# A nanobody against an archaeal DUF4258 domain-containing protein

A tryptophan stood out at this site on an archaeal DUF4258 domain-containing protein. It sat on a helix, sharing the surface with hydrophobic strand residues and a lysine-rich helix. The binder was a 118-residue nanobody. All structures and binding effects were computed, and none was tested experimentally.

Target sequence: MIINEVSIRNPIKKKLRFKHGINEEEINEVLLNNKPIFKKSRGLYLSIGFKQKYLTIIFSYDKINKMANIITAYPSSKWQINLYKEMKK

Starting nanobody: QVQLVESGGGLVQPGGSLRLSCVASGFTSILVPMNWFRQAPGKEREFVAGVLVFFNQIYYADSVKGRFTVSRDDAKNTVYLQMNSLKPEDTGVYYCKRIDILSDESLWGQGTQVTVSS

Numbering ran sequentially along each chain, without an antibody scheme. The target's tryptophan, Trp79, initially met binder residues from CDR1, CDR2 and the framework. Each mutant was made from the best design so far and compared with it.

## The edges at target Arg42 and His20

The first mutant combined p.Phe54Leu and p.Asp104Glu. In CDR2, Phe54 had rested on target Ser41, Arg42 and Leu44, while CDR3's Asp104 touched target Lys19 and His20. With both edits, the binder was predicted to bind far less tightly. No reliable pose emerged to separate their effects.

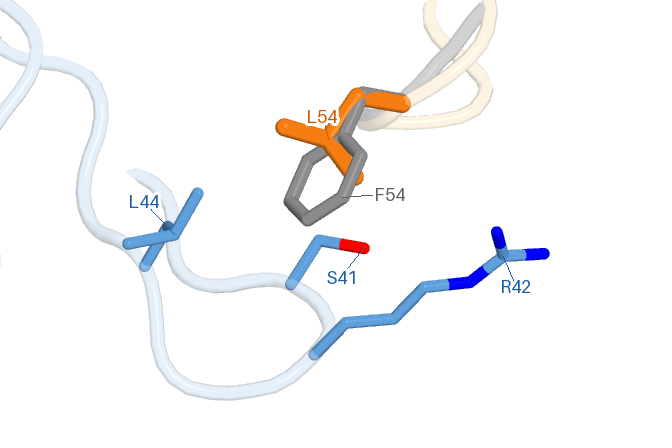
The p.Phe54Leu edit beside target Ser41, Arg42 and Leu44, with the old side chain gray, the new one orange and target residues blue. Dashes in these pictures mark polar contacts in a single prediction; a bond that most other predictions lack is treated as absent in the text.

When p.Asp104Glu alone lengthened the acid facing target Lys19 and His20, predicted binding declined steeply. The complex was again uncertain. One extra methylene was enough to unsettle this background, for reasons the contacts did not reveal.

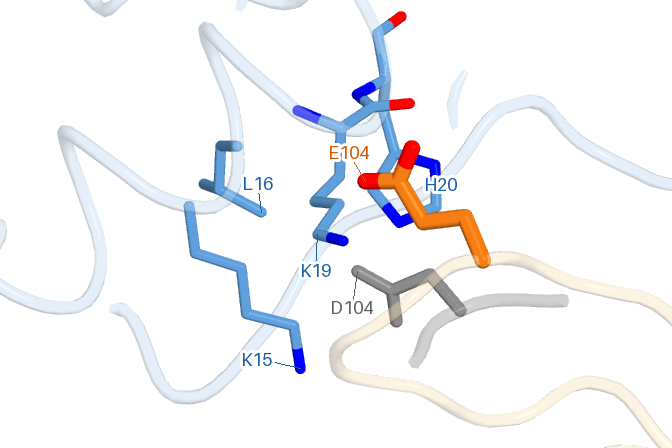
The p.Asp104Glu edit overlaid on the starting pose, near target Lys15, Lys19 and His20.

Next, p.Leu52Met and p.Leu102Ile accompanied p.Asp104Glu. Binder Leu52 had lain against target Leu46 and Trp79, and Leu102 had no regular partner. This form was expected to grip far less tightly. It found no dependable placement, so the added edits had not offset the glutamate.

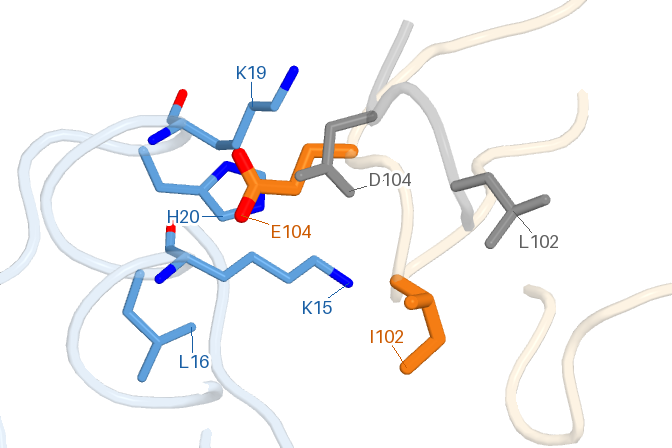
The p.Asp104Glu and p.Leu102Ile edits overlaid on the starting pose, near target Lys15, Lys19 and His20.

Another mutant paired p.Asn35Val with p.Tyr59Gln. Binder Asn35 had hydrogen-bonded to target Trp79, and Tyr59 covered Trp79, Asn82 and Leu83. With these edits, modelled binding was much weaker. The pose was unresolved, and losing either the polar partner or the ring could have been responsible.

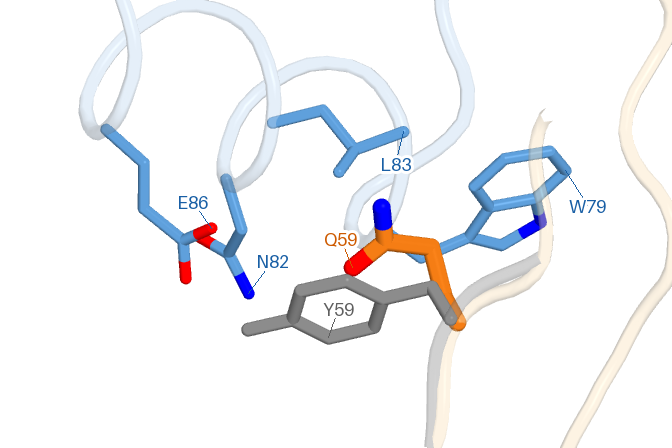
The p.Tyr59Gln edit overlaid on the starting pose, near target Trp79, Asn82 and Leu83.

The edits p.Ile30Ser, p.Phe54Ala and p.Asp104Gly shrank the binder side chains facing target Arg42 and His20, along with Ile30, which had no consistent contact. When they were introduced, computed binding fell sharply. No trustworthy complex formed, perhaps because too much surface was removed at once.

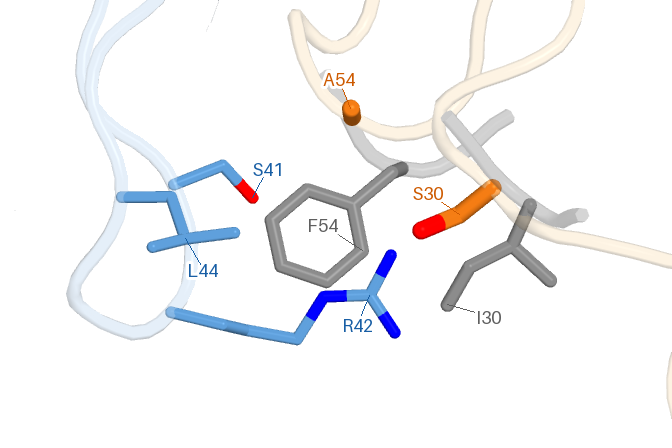
The p.Phe54Ala and p.Ile30Ser edits overlaid on the starting pose, near target Ser41, Arg42 and Leu44.

Then p.Leu102Ile and p.Asp104Glu changed only the unengaged leucine and the acid beside target His20. This form was predicted to grip far more weakly. Like the lone glutamate mutant, it lacked a credible pose, and the starting design remained in place.

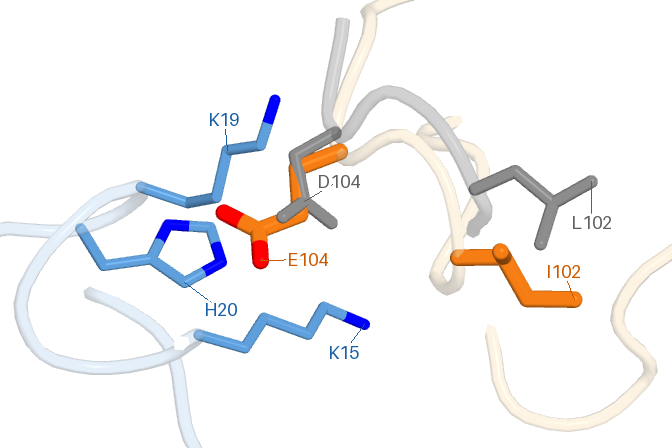
The p.Asp104Glu and p.Leu102Ile edits overlaid on the starting pose, beside target Lys15, Lys19 and His20.

## The surface around target Trp79

The next mutant joined p.Phe54Leu, at target Ser41, Arg42 and Leu44, to p.Gln57Ile, where the glutamine had touched target Lys39 and Trp79. With this pair, the binder was predicted to bind more tightly, and both edits were kept. Leu54 preserved a backbone hydrogen bond to Ser41, while Ile57 retained both partners and reached target Leu83. A nonpolar side chain plausibly suited that patch, although neither edit was tested alone.

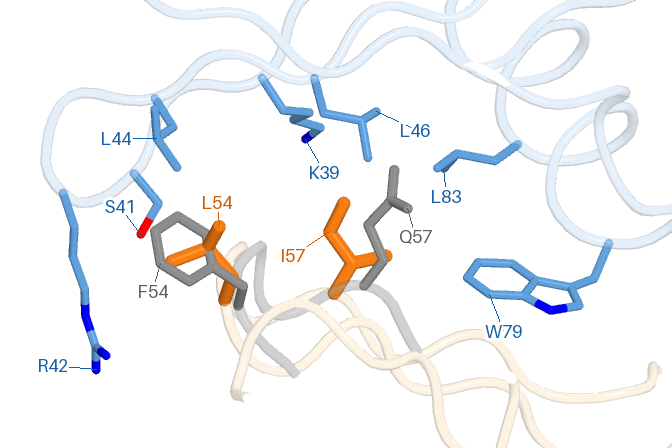
The p.Phe54Leu and p.Gln57Ile edits among target Lys39, Ser41, Arg42, Leu44, Trp79 and Leu83.

When p.Leu52Met alone replaced the leucine against target Leu46 and Trp79, modelled binding improved, and the edit was carried forward. Met52 touched the same residues, so the contacts did not explain the gain. Its flexible, unbranched chain may have fitted them more closely.

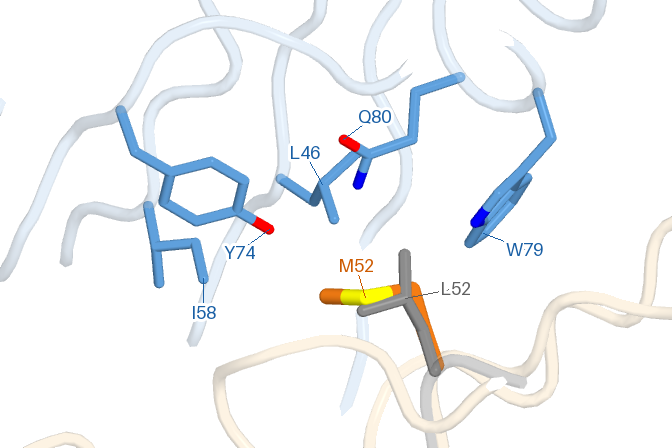
The p.Leu52Met edit near target Leu46, Ile58, Tyr74 and Trp79.

In CDR1, p.Pro33Asp removed a proline that had leaned on target Tyr74 and Trp79. This form was expected to grip more tightly and was retained. Asp33 exchanged that packing for a hydrogen bond to target Gln80, while binder Ile30 reached target Arg42 and binder Ile101 reached target Ile58. The benefit may have come from the polar contact or from the loops resettling.

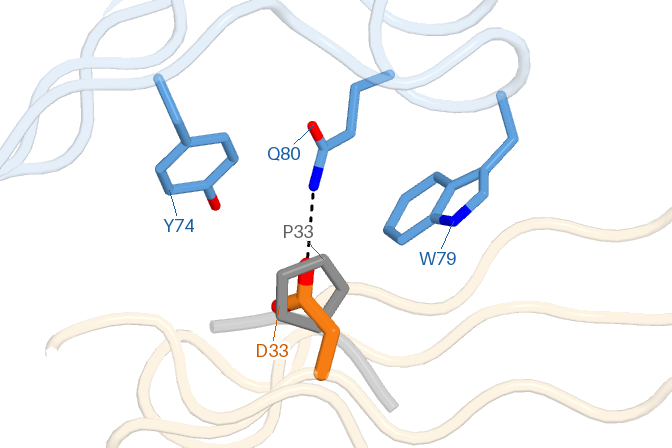
The p.Pro33Asp edit beside target Tyr74, Trp79 and Gln80.

The edits p.Ile57Asp and p.Tyr59Phe followed. Binder Ile57 had touched target Lys39 and Trp79, while Tyr59 lay along the Trp79 helix and hydrogen-bonded to target Glu86. With both, predicted binding was far weaker. No convincing pose remained. Placing a charge on a nonpolar patch and deleting the hydroxyl were both plausible costs.

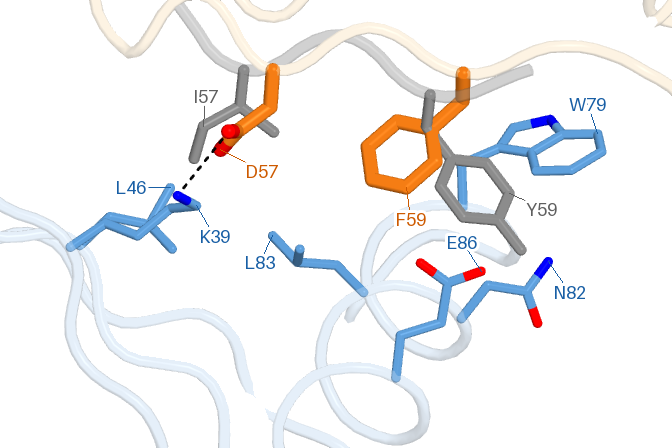
The p.Tyr59Phe and p.Ile57Asp edits near target Lys39, Trp79, Leu83 and Glu86.

## CDR3 and the target's lysine-rich helix

Binder Ser103 had hydrogen-bonded through its backbone to target Lys19. When p.Ser103Thr was introduced, computed binding held about steady, and the edit was not adopted. Thr103 made the same bond, which presumably had little use for an extra methyl group.

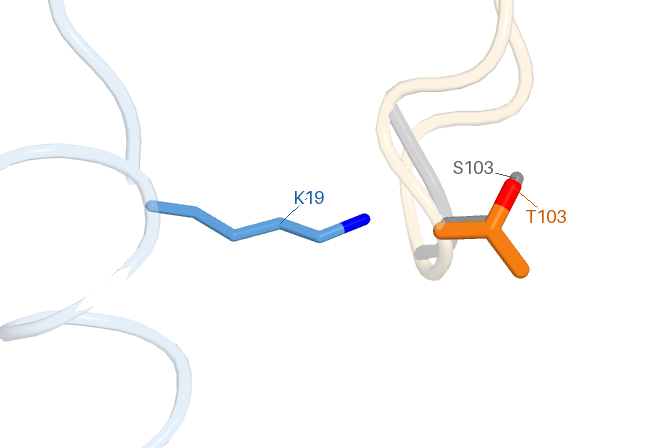
The p.Ser103Thr edit beside target Lys19.

The pair p.Leu102Ile and p.Asp104Glu was then tried in this altered background. Binder Leu102 now touched target Thr72 and formed a backbone hydrogen bond to Lys15, while Asp104 hydrogen-bonded to target His20. This form was predicted to grip more tightly, and both edits were kept.

Ile102 preserved the leucine's contacts. Glu104 kept the His20 bond, formed a salt bridge with target Lys15 and touched Lys19 and Tyr74. The same pair had fared very poorly in the starting design, suggesting that the intervening edits had positioned CDR3 to use the longer acid.

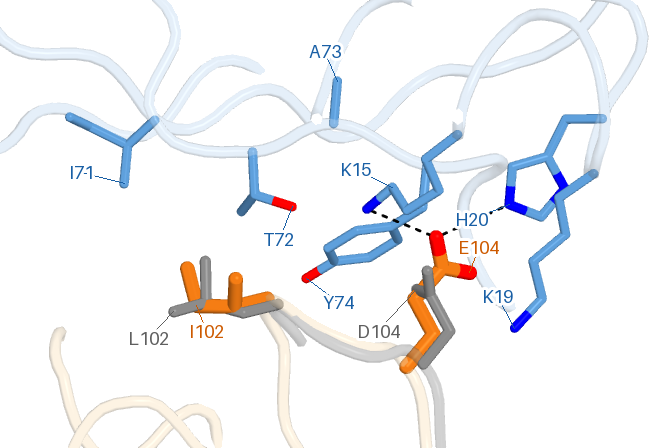
The p.Asp104Glu and p.Leu102Ile edits near target Lys15, Lys19, His20, Thr72 and Tyr74.

## CDR2 across the target's strands and Trp79 helix

One mutant combined p.Leu54Val, p.Phe55Leu and the reversion p.Ile102Leu, whose site faced target Lys15 and Thr72. Binder Leu54 had rested on target Arg42 and Leu44, and Phe55 spanned Lys39 to Ser41, Leu44 to Leu46, and Ile58. With these edits, modelled binding was weaker. Val54 only grazed its partners, Leu55 lost Lys39 and Lys40, and Leu102 kept its contacts. Reduced coverage of the strands was a likely cause, though binder Arg72 also approached the like-charged target Arg42.

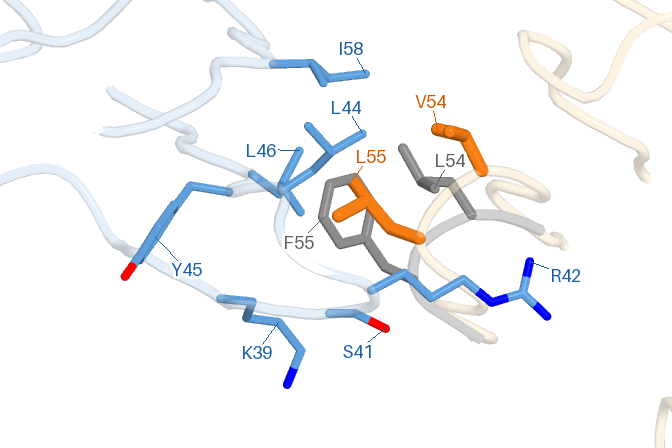
The p.Phe55Leu and p.Leu54Val edits against target Lys39, Ser41, Arg42, Leu44, Leu46 and Ile58.

Binder Gly50 and Ser103 had only brushed target Trp79 and Lys19, respectively. When p.Gly50Asp and p.Ser103Arg were introduced, predicted binding dropped greatly. Asp50 hydrogen-bonded to Trp79, but binder Asp33 lost target Gln80, and Arg103 scarcely reached Lys19. Crowding at the tryptophan or positive charge near the lysines may have outweighed the new bond.

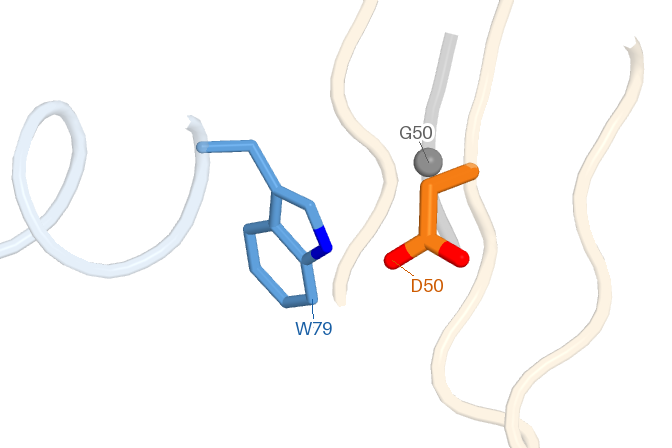
The p.Gly50Asp edit beside target Trp79.

The single edit p.Tyr59Leu replaced the ring that had covered target Trp79, Asn82, Leu83 and Glu86. This form was expected to grip far less tightly. Leu59 reached only Trp79, and the hydrogen bond to Glu86 disappeared. Hydrophobicity alone apparently could not replace tyrosine's shape and hydroxyl.

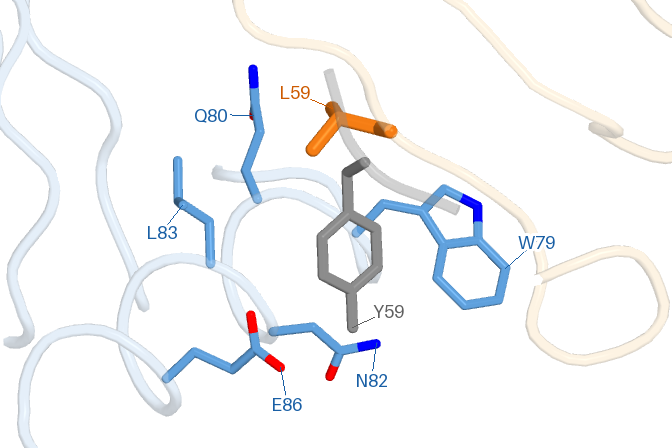
The p.Tyr59Leu edit near target Trp79, Asn82, Leu83 and Glu86.

The same tyrosine changed in p.Tyr59Glu, paired with p.Ile101Arg at a residue that had touched target Ile58, Thr72 and Tyr74. With both, computed binding was much weaker. Glu59 contacted only Trp79, while Arg101 lost Ile58 but kept Tyr74 and a backbone bond to Thr72. Charged side chains probably suited these packing roles poorly.

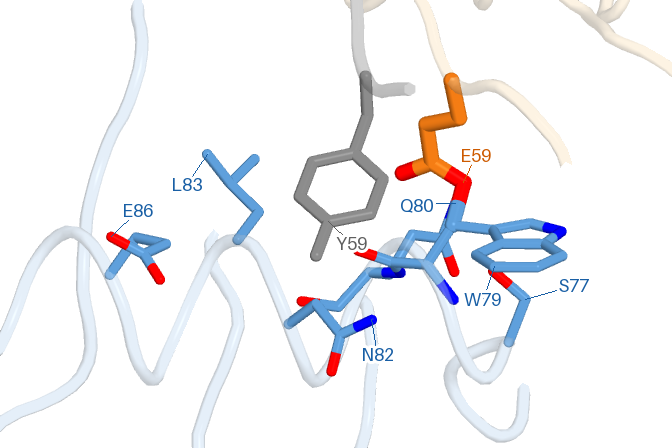
The p.Tyr59Glu edit near target Trp79, Asn82, Leu83 and Glu86.

## CDR1 and the rim of the site

Binder Ile30 and Leu54 had both rested on target Arg42, with Leu54 also touching Leu44. When p.Ile30Val and p.Leu54Asn were introduced, predicted binding stayed about level, and neither was kept. Val30 made only a glancing contact. Asn54 lost its packing but retained the backbone bond to target Ser41, which may have mattered more than the side chain.

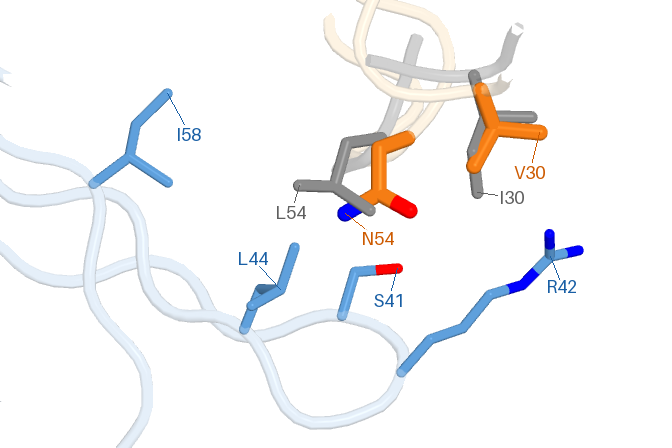
The p.Leu54Asn and p.Ile30Val edits near target Ser41, Arg42 and Leu44.

The edits p.Thr28Ser, p.Ser29Ile and p.Val32Ser changed CDR1 residues with no lasting target contact. This form was predicted to grip more tightly and was carried forward. The new residues also stayed clear of the target. Binder Ile57 and Tyr59 gained packing and a hydrogen bond, respectively, at target Trp79, while Asp33 lost target Gln80. An indirect effect on loop shape was plausible, but no single edit could be credited.

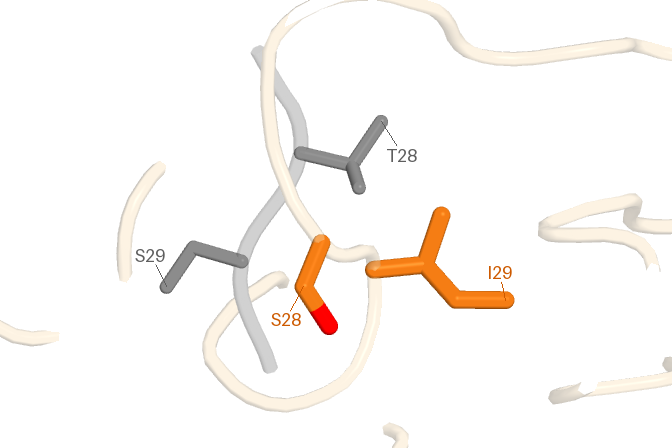
The p.Thr28Ser and p.Ser29Ile edits, with no target residue close enough to be drawn.

Binder Tyr59 now packed against and hydrogen-bonded to target Trp79, while Glu104 formed a salt bridge with target Lys19 and a hydrogen bond to His20. With p.Tyr59Trp and p.Glu104Leu, modelled binding was weaker. Trp59 covered more of the helix and Leu104 touched target His20 and Tyr74, but those polar bonds were gone. The added packing seemingly did not compensate.

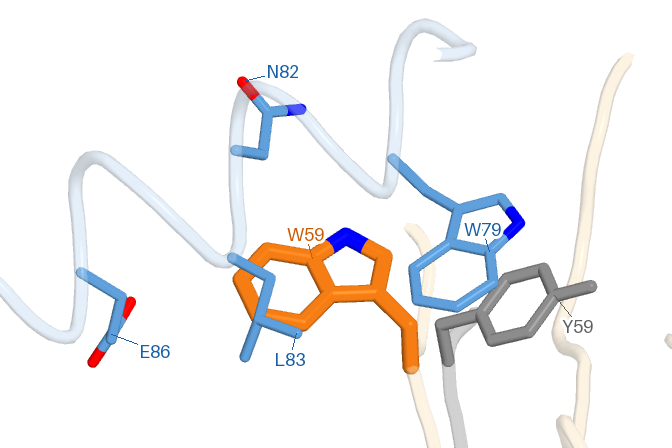
The p.Tyr59Trp edit near target Trp79, Asn82, Leu83 and Glu86.

## What this target wants from a binder

The best design overall carried p.Thr28Ser, p.Ser29Ile, p.Val32Ser, p.Pro33Asp, p.Leu52Met, p.Phe54Leu, p.Gln57Ile, p.Leu102Ile and p.Asp104Glu. It was predicted to bind far better than the start, with a confidently modelled interface.

Final nanobody: QVQLVESGGGLVQPGGSLRLSCVASGFSIILSDMNWFRQAPGKEREFVAGVMVLFNIIYYADSVKGRFTVSRDDAKNTVYLQMNSLKPEDTGVYYCKRIDIISEESLWGQGTQVTVSS

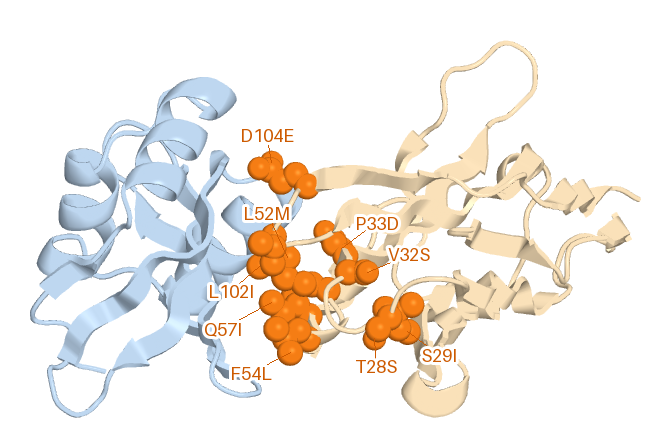
The final complex, with the target pale blue, the binder pale orange and side chains differing from the start shown as orange spheres.

The predictions favored surrounding target Trp79 with nonpolar binder residues, Met52 and Ile57, and with hydrogen-bonding partners, Asp33 and Tyr59. Every mutant that replaced Tyr59 fared worse, although only leucine was tested alone. On the target's strands, the favored design kept aromatic Phe55 and a backbone bond from position 54 to target Ser41.

In CDR3, the predictions favored isoleucines at 101 and 102 against target Ile58 and a small residue at 103. Glu104 suited the target's lysines and His20, but only once CDR1 and CDR2 had changed. The predictions argued against combinations that shrank Phe55, put charge at binder positions 50, 57, 101 or 103, or traded the polar bonds at 59 and 104 for hydrophobic packing.